Substitutions in a minibinder against a bacterial RES domain-containing protein

The target is a bacterial RES domain-containing protein: MENVDYTSTFITVAPDTAAVAGVEPVGSTVAATTFSLIASAPYALRSSDVIFRVWAGRHGVSADSLDEWASFYATPRACLRSSDLGKRYGWGIHADADGRLAVYAVGSSEYAALAAGTAPDGSAVTVKAAMRDSRR

The starting binder is: QEIEIFVVTYEGFSYYNAQSEDDYYVVAYDKNGKKVGAYFVMKPNLEAFLKSPESLYENFIDGDDSEEYLAEQ

Predicted starting complex, target first:
């Protein structure tokens, strides 16, 4: 667990988002890579895994390197409330009790239950909003 | 609640923390004073972020917001 890992938490879309549905980001952007990592394997990775893997791929660093991981997290890192997934693309991010992530489209029934404080397994979750769009 | 903001300049950008209601985040400005990005800082990390100019820059440059900024340059 790193200082970016949420547990039993649902990150809702930003209060100022224009999104009314989930939109898959395209290309090789930070958002597209983040989405692909989480959506391809729900509840496999924690926030720390996703943040590091996006960085590692963009910097030509092995995602399996323990030395690079330790070096990366020796520096303070921003959390996924900062992600464009919630700011622009209409994706909520659920972290389970182990901090493992899945995404849910705004407008889906699963999203609505999580936003009301209930995970898919019936357990309670803390609800936090994604960051408002700082450039707009 | 308003928090006194201090500015750290690194690699041509100025960074300061800003607080909304119950959150902490860092706002990045370019050399012309234009807002170019921001990111959330979890509360335990805020002080470490503000003391680390390299980290402030890395989180902006490797984050979502820098892609638009760099494309505009």
């Amino acid at each position: 667990m790193e200082n970016v890992d949420y547990t039993s938490t649902f990150i809702t879309v930003a209060p100022d988002t224009a999104a009314v549905a989930g939109v898959e980001p395209v290309g090789s952007t930070v958002a597209a890579t983040t989405f692909s990592l989480i959506a391809s394997a729900p509840y496999a990775l924690r926030s720390s895994d996703v943040i590091f893997r996006v960085w590692a791929g963009r910097h030509g660093v092995s995602a399996d390197s323990l030395d690079e991981w330790a070096s990366f997290y020796a520096t303070p890192r921003a959390c996924l409330r900062s992600s464009d997934l919630g700011k622009r693309y209409g994706w909520g991010i659920h972290a389970d009790a182990d901090g493992r992530l899945a995404v849910y489209a705004v407008g889906s029934s699963e999203y609505a239950a999580l936003a009301a404080g209930t995970a898919p397994d019936g357990s309670a979750v803390t609800v936090k909003a994604a960051m408002r769009d700082s450039r707009r | 609640q308003e928090i006194e903001i201090f500015v750290v300049t690194y690699e041509g950008f100025s960074y300061y923390n800003a607080q909304s209601e119950d959150d902490y985040y860092v706002v990045a400005y370019d050399k012309n004073g234009k807002k170019v990005g921001a990111y959330f800082v979890m509360k335990p990390n805020l002080e470490a972020f503000l003391k680390s100019p390299e980290s402030l820059y890395e989180n902006f440059i490797d984050g979502d917001d820098s892609e638009e900024y760099l494309a505009e340059q």

All structures and binding outcomes here are computed predictions, and none comes from an assay.

Is F49M an upgrade, given that the binder's Phe49 rests against target Pro76 and Arg77? Yes, a large predicted upgrade. Met49 keeps both partners, while binder Val41 and Asn45 gain contacts with the same target loop. A flexible side chain may let this region settle more closely. The variant becomes the reference, the best design so far, on which the next round builds.

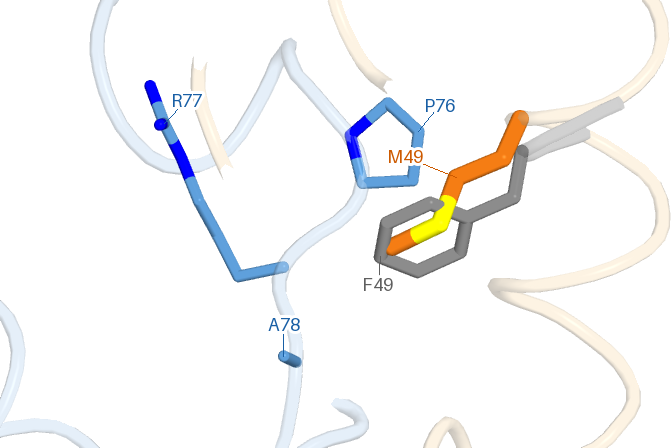
F49M beside target Pro76, Arg77 and Ala78, with the old side chain gray, the new one orange and target residues blue. These views use one predicted model apiece and draw its polar contacts as dashes; the text follows the consensus of the predictions, so the two can differ.

Would F40Y/G63Y be a step backward? Binder Phe40 lies against target Arg81 and Met131, its backbone hydrogen bonding to Cys79 and Ser82, while binder Gly63 grazes target Val30. Yes, predicted binding worsens sharply. Tyr40 preserves those contacts and Tyr63 reaches target Ala78, but binder Glu58 loses its salt bridge to target Arg77. Replacing a loop glycine with a ring may strain the fit, though neither substitution is isolated.

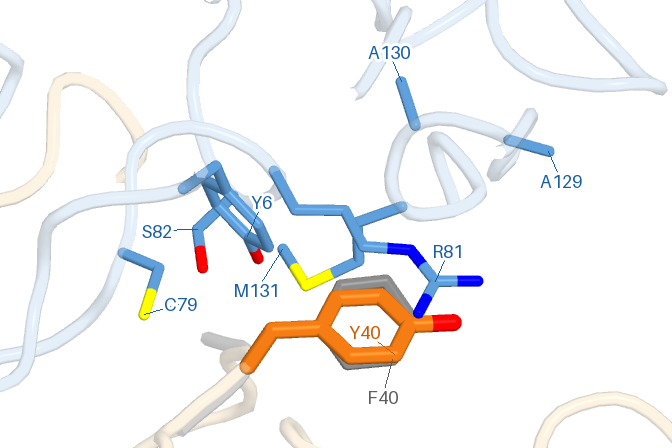
F40Y among target Cys79, Arg81, Ser82 and Met131.

Does N45Q/E72K make a better or a worse binder? Binder Asn45 hydrogen bonds to the target backbone at Asn3 and Arg77, and binder Glu72 pairs with target Arg135. A worse binder, by prediction. Gln45 touches target Asn3 and Pro76 without those bonds, and Lys72 has no steady partner. Either the longer amide or the reversed charge could be responsible.

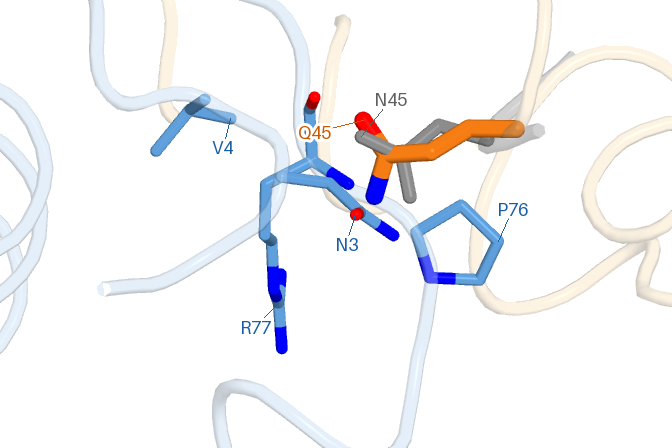
N45Q near target Asn3, Pro76 and Arg77.

Does N45G, which removes that same hydrogen-bonding side chain, outperform the reference? No, it is predicted to underperform. Gly45 only brushes target Pro76, suggesting that asparagine provides a useful link to the target backbone.

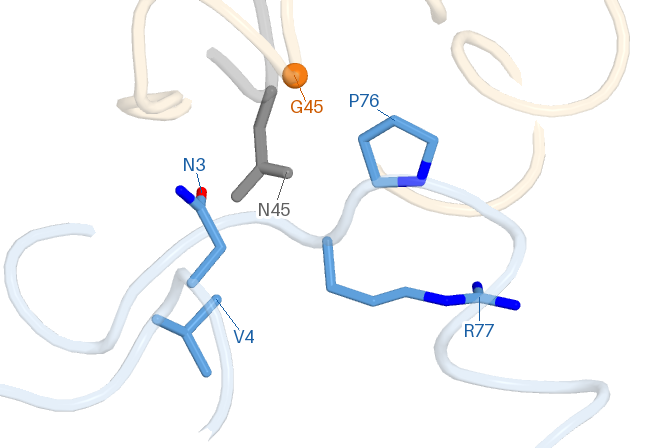
N45G near target Asn3, Pro76 and Arg77.

What's the likely effect of Y15F/S55A, where binder Tyr15 has no steady target contact and Ser55 touches target Pro76? Likely a gain in binding, and both substitutions join the reference. Phe15 stays off the interface, Ala55 still meets the proline, and binder Met42 gains contact with target Cys79. Alanine may suit the nonpolar proline ring, but Phe15 could contribute indirectly.

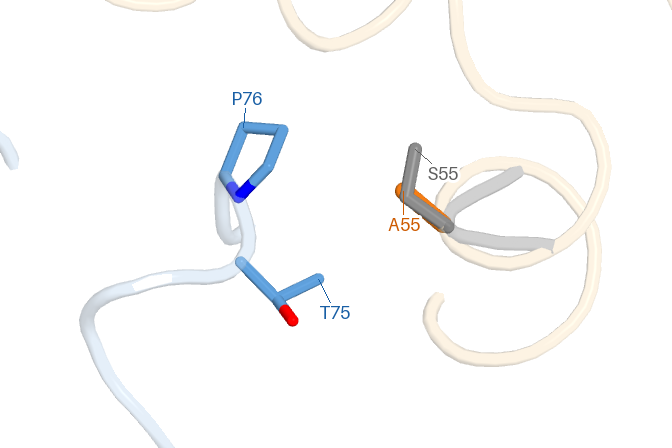
S55A beside target Thr75 and Pro76.

Is D23S/S66G predicted to bind more strongly? Binder Asp23 forms a salt bridge with target Arg81, while binder Ser66 has no steady partner. Yes, it appears to, and both substitutions carry forward. Ser23 hydrogen bonds to the same arginine and Gly66 makes no lasting contact, which leaves the gain unexplained.

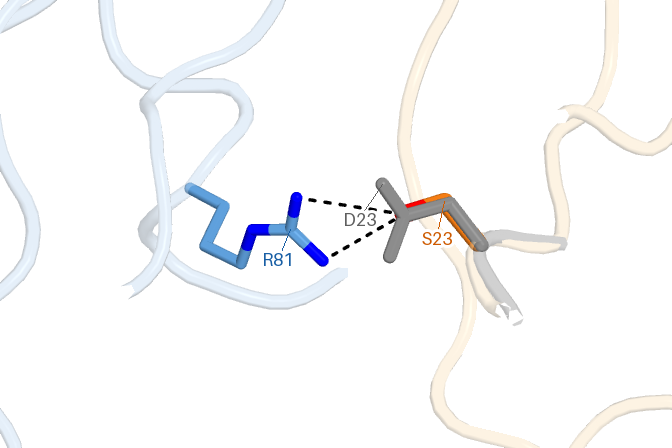
D23S beside target Arg81.

Is S23Y/D64N an upgrade? Binder Ser23 bonds to target Arg81, and binder Asp64 touches target Val30 and hydrogen bonds to the backbone of target Asp84, despite their like charges. No, a predicted downgrade. Tyr23 only skims the arginine, and Asn64 removes the repulsion but loses the backbone bond. The missing hydrogen bonds may outweigh any electrostatic relief.

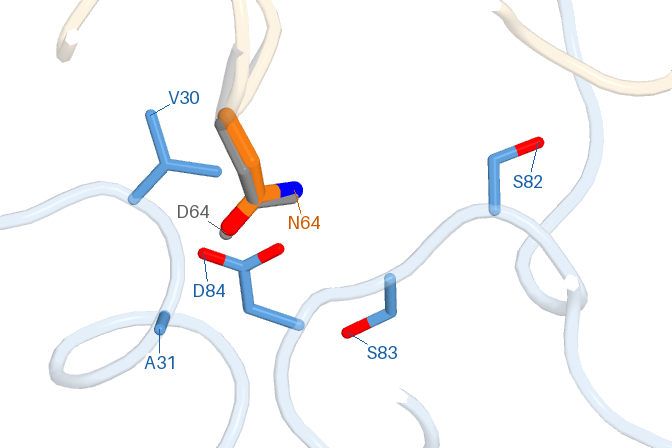
D64N near target Val30, Ser83 and Asp84.

Would S23D/F40Y, changing two binder residues that touch target Arg81, be a step backward? No, the prediction is more like standing still, and the reference stays. Asp23 regains its salt bridge and Tyr40 keeps the phenylalanine's contacts. Unless their effects cancel, this hints that G63Y drives the earlier loss and that S66G contributes to the earlier gain.

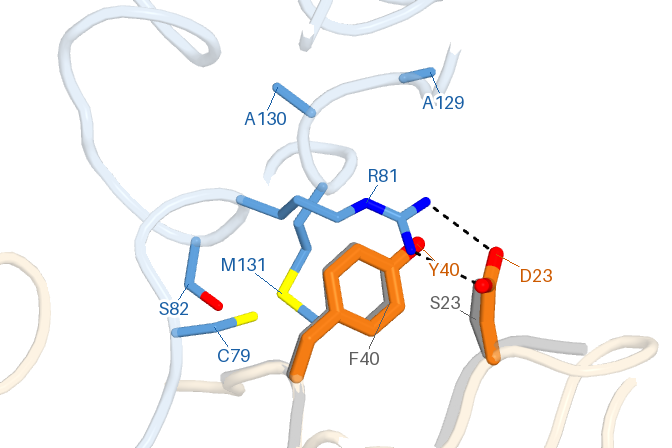
F40Y and S23D with target Cys79, Arg81, Ser82 and Met131.

Could you assess whether D64I/D65E makes a better or a worse binder? Binder Asp64 bonds to the backbone of target Asp84, while binder Asp65 engages target Lys87, Ser134 and Arg135. A far worse binder, as modelled. Ile64 stays in contact but lacks the hydrogen bond, and Glu65 keeps those partners while approaching the like charge of target Asp133. As with D64N, the lost bond is a plausible cause, though never isolated.

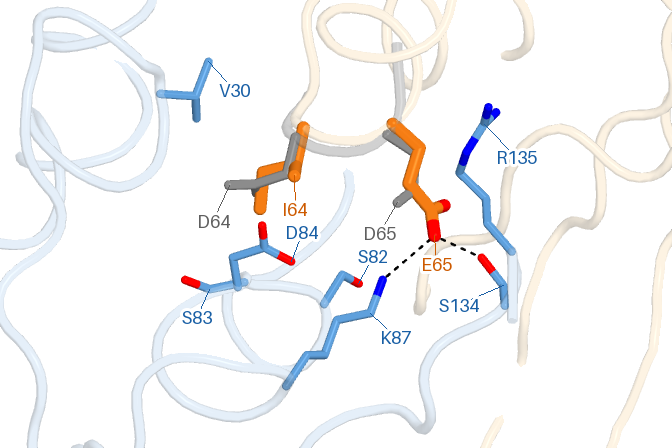
D64I and D65E among target Val30, Asp84, Lys87, Ser134 and Arg135.

Is it correct that G37N/N45Y outperforms the reference? Binder Gly37 lightly touches target Ser134 and Arg135, and binder Asn45 bonds to the backbone of target Asn3. No, it is expected to underperform. Asn37 has no steady contact, while Tyr45 spreads over target Asn3, Val4, Pro76 and Arg77 without the bond. Broader packing may not replace that polar link, although losing glycine could also matter.

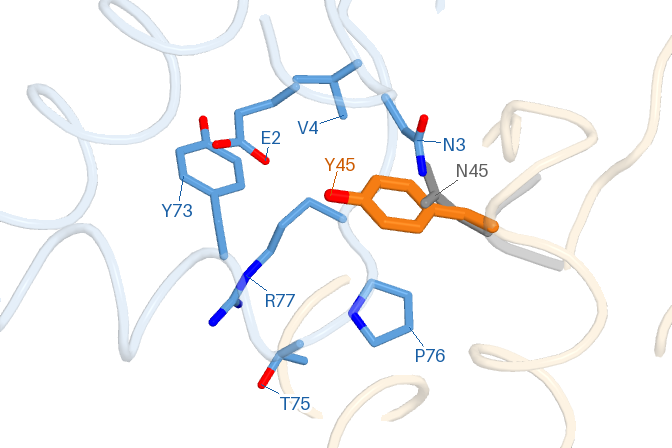
N45Y among target Asn3, Val4, Pro76 and Arg77.

What's the likely effect of S23Q/N59M? Binder Ser23 bonds to target Arg81, and binder Asn59 to the target backbone at Pro76 and Ala78. Likely a large loss in binding. Gln23 hardly reaches the arginine, Met59 merely rests on target Ala78, and binder Val36 and Phe40 each lose a backbone hydrogen bond. Methionine cannot reproduce the amide's bonds, which may help align the neighboring binder strand.

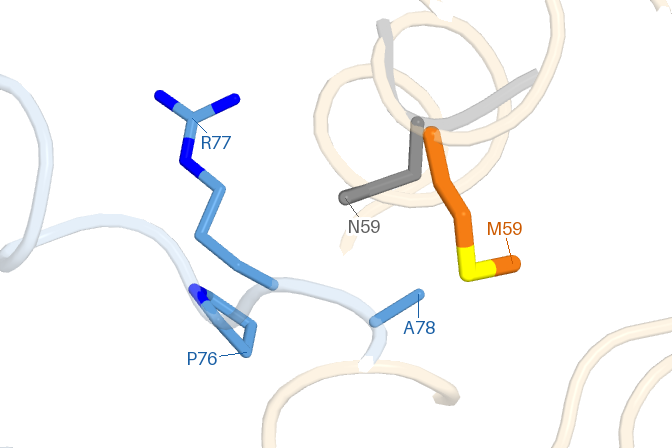
N59M beside target Pro76, Arg77 and Ala78.

Is A55L/D62L predicted to bind more strongly? Binder Ala55 sits on target Pro76, and binder Asp62 grazes target Val30, Trp55 and His59. No, it appears to bind more weakly. Leu55 adds contact with target Thr75, and Leu62 leans on target Trp55. These added contacts do not explain the loss.

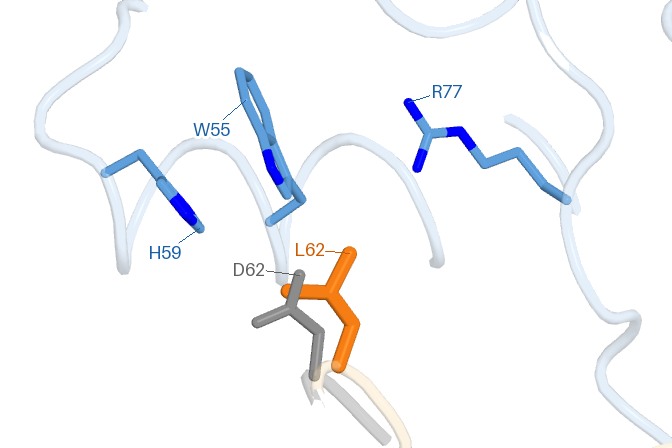
D62L near target Trp55, His59 and Arg77.

Is V36E an upgrade, where binder Val36 hydrogen bonds through its backbone to target Arg135? No, more of a predicted sidegrade, and it is not kept. Glu36 retains the bond and adds a salt bridge. With binder Glu68 and Glu72 already pairing with that arginine, another acid may offer little.

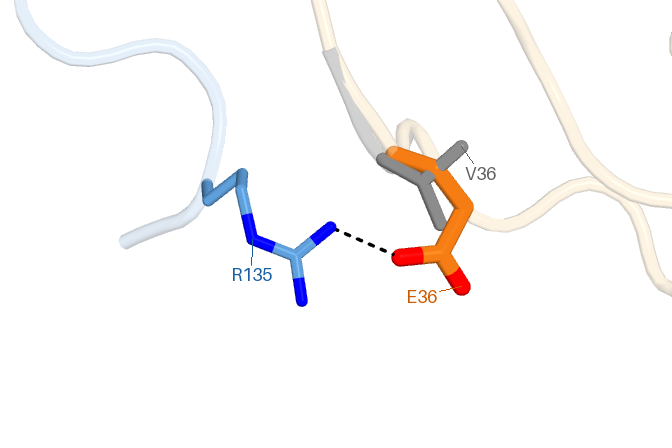
V36E beside target Arg135.

Would D62E be a step backward, given binder Asp62's faint contact with target Val30, Trp55 and His59? No, predicted binding stands about still, and the reference is unchanged. The longer Glu62 hydrogen bonds to the histidine, a gain perhaps offset by restraining a more flexible side chain.

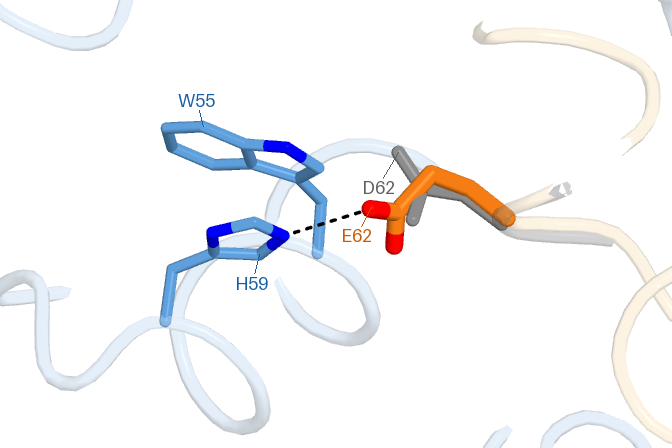
D62E beside target Trp55 and His59.

Does F40P make this binder better or worse, given that its Phe40 backbone bonds to target Cys79 and Ser82? Worse, according to the prediction. Pro40 still touches both, along with target Arg81 and Met131, but the two hydrogen bonds vanish. Proline has no amide hydrogen and constrains the backbone, which probably spoils this strand's pairing with the target.

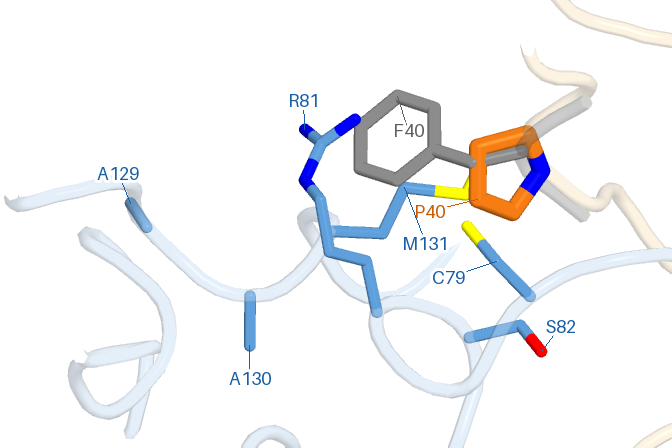
F40P among target Cys79, Arg81, Ser82 and Met131.

Is it correct that Y39V/N59Y outperforms the reference? Binder Tyr39 lies against target Ala78, and binder Asn59 bonds to the target backbone at Pro76 and Ala78. No, it is predicted to underperform by a wide margin. Both new residues touch the alanine, but Tyr59 loses the bond to the proline, and binder Phe40 loses its bond to target Cys79. The resemblance to the N59M round points toward position 59, though both rounds include a second substitution.

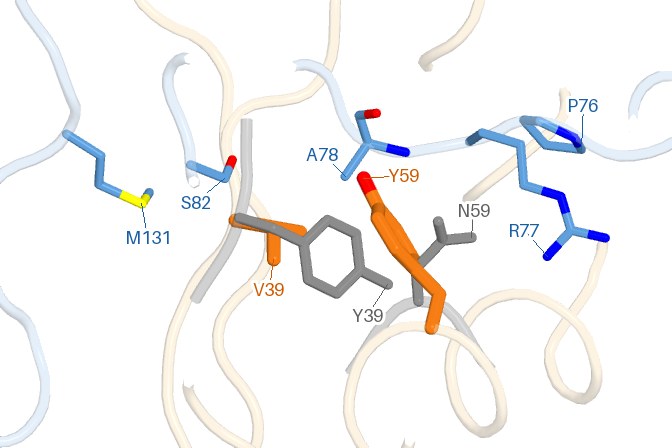
N59Y and Y39V with target Pro76, Arg77 and Ala78.

The best design overall carries Y15F/D23S/F49M/S55A/S66G and is predicted to bind far better than the start, with a confidently modelled interface: QEIEIFVVTYEGFSFYNAQSEDSYYVVAYDKNGKKVGAYFVMKPNLEAMLKSPEALYENFIDGDDGEEYLAEQ

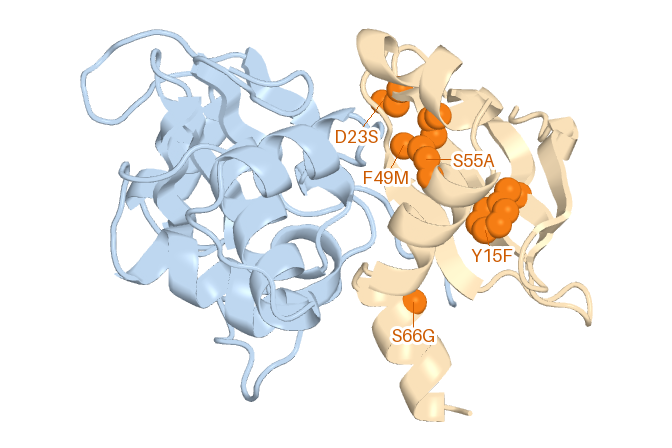
The final complex, with the target pale blue, the binder pale orange and side chains that differ from the start as orange spheres.

What does this target want from a binder? The predictions favor a close fit around its stretch from Pro76 to Ser82. On the binder, that means flexible, nonpolar Met49, the clearest single gain, with small Ala55 and the hydrogen-bonding amides of Asn45 and Asn59. Binder position 40 suits an aromatic residue whose backbone can pair with target Cys79, and position 23 a short polar side chain facing target Arg81.

The predictions also favor keeping binder Asp64 against the target backbone at Asp84. The best design retains the acids Asp65, Glu67, Glu68 and Glu72 opposite the target's Arg58, Lys87, Arg88 and Arg135, though their separate contributions are untested. In the binder, they disfavor proline at 40, replacing Asn45 or Asn59, bulk at 63, leucines at 55 and 62, and lysine at 72, with much of this evidence coming from paired substitutions. Preserving hydrogen bonds to the target backbone generally appears more valuable than adding bulk or another salt bridge.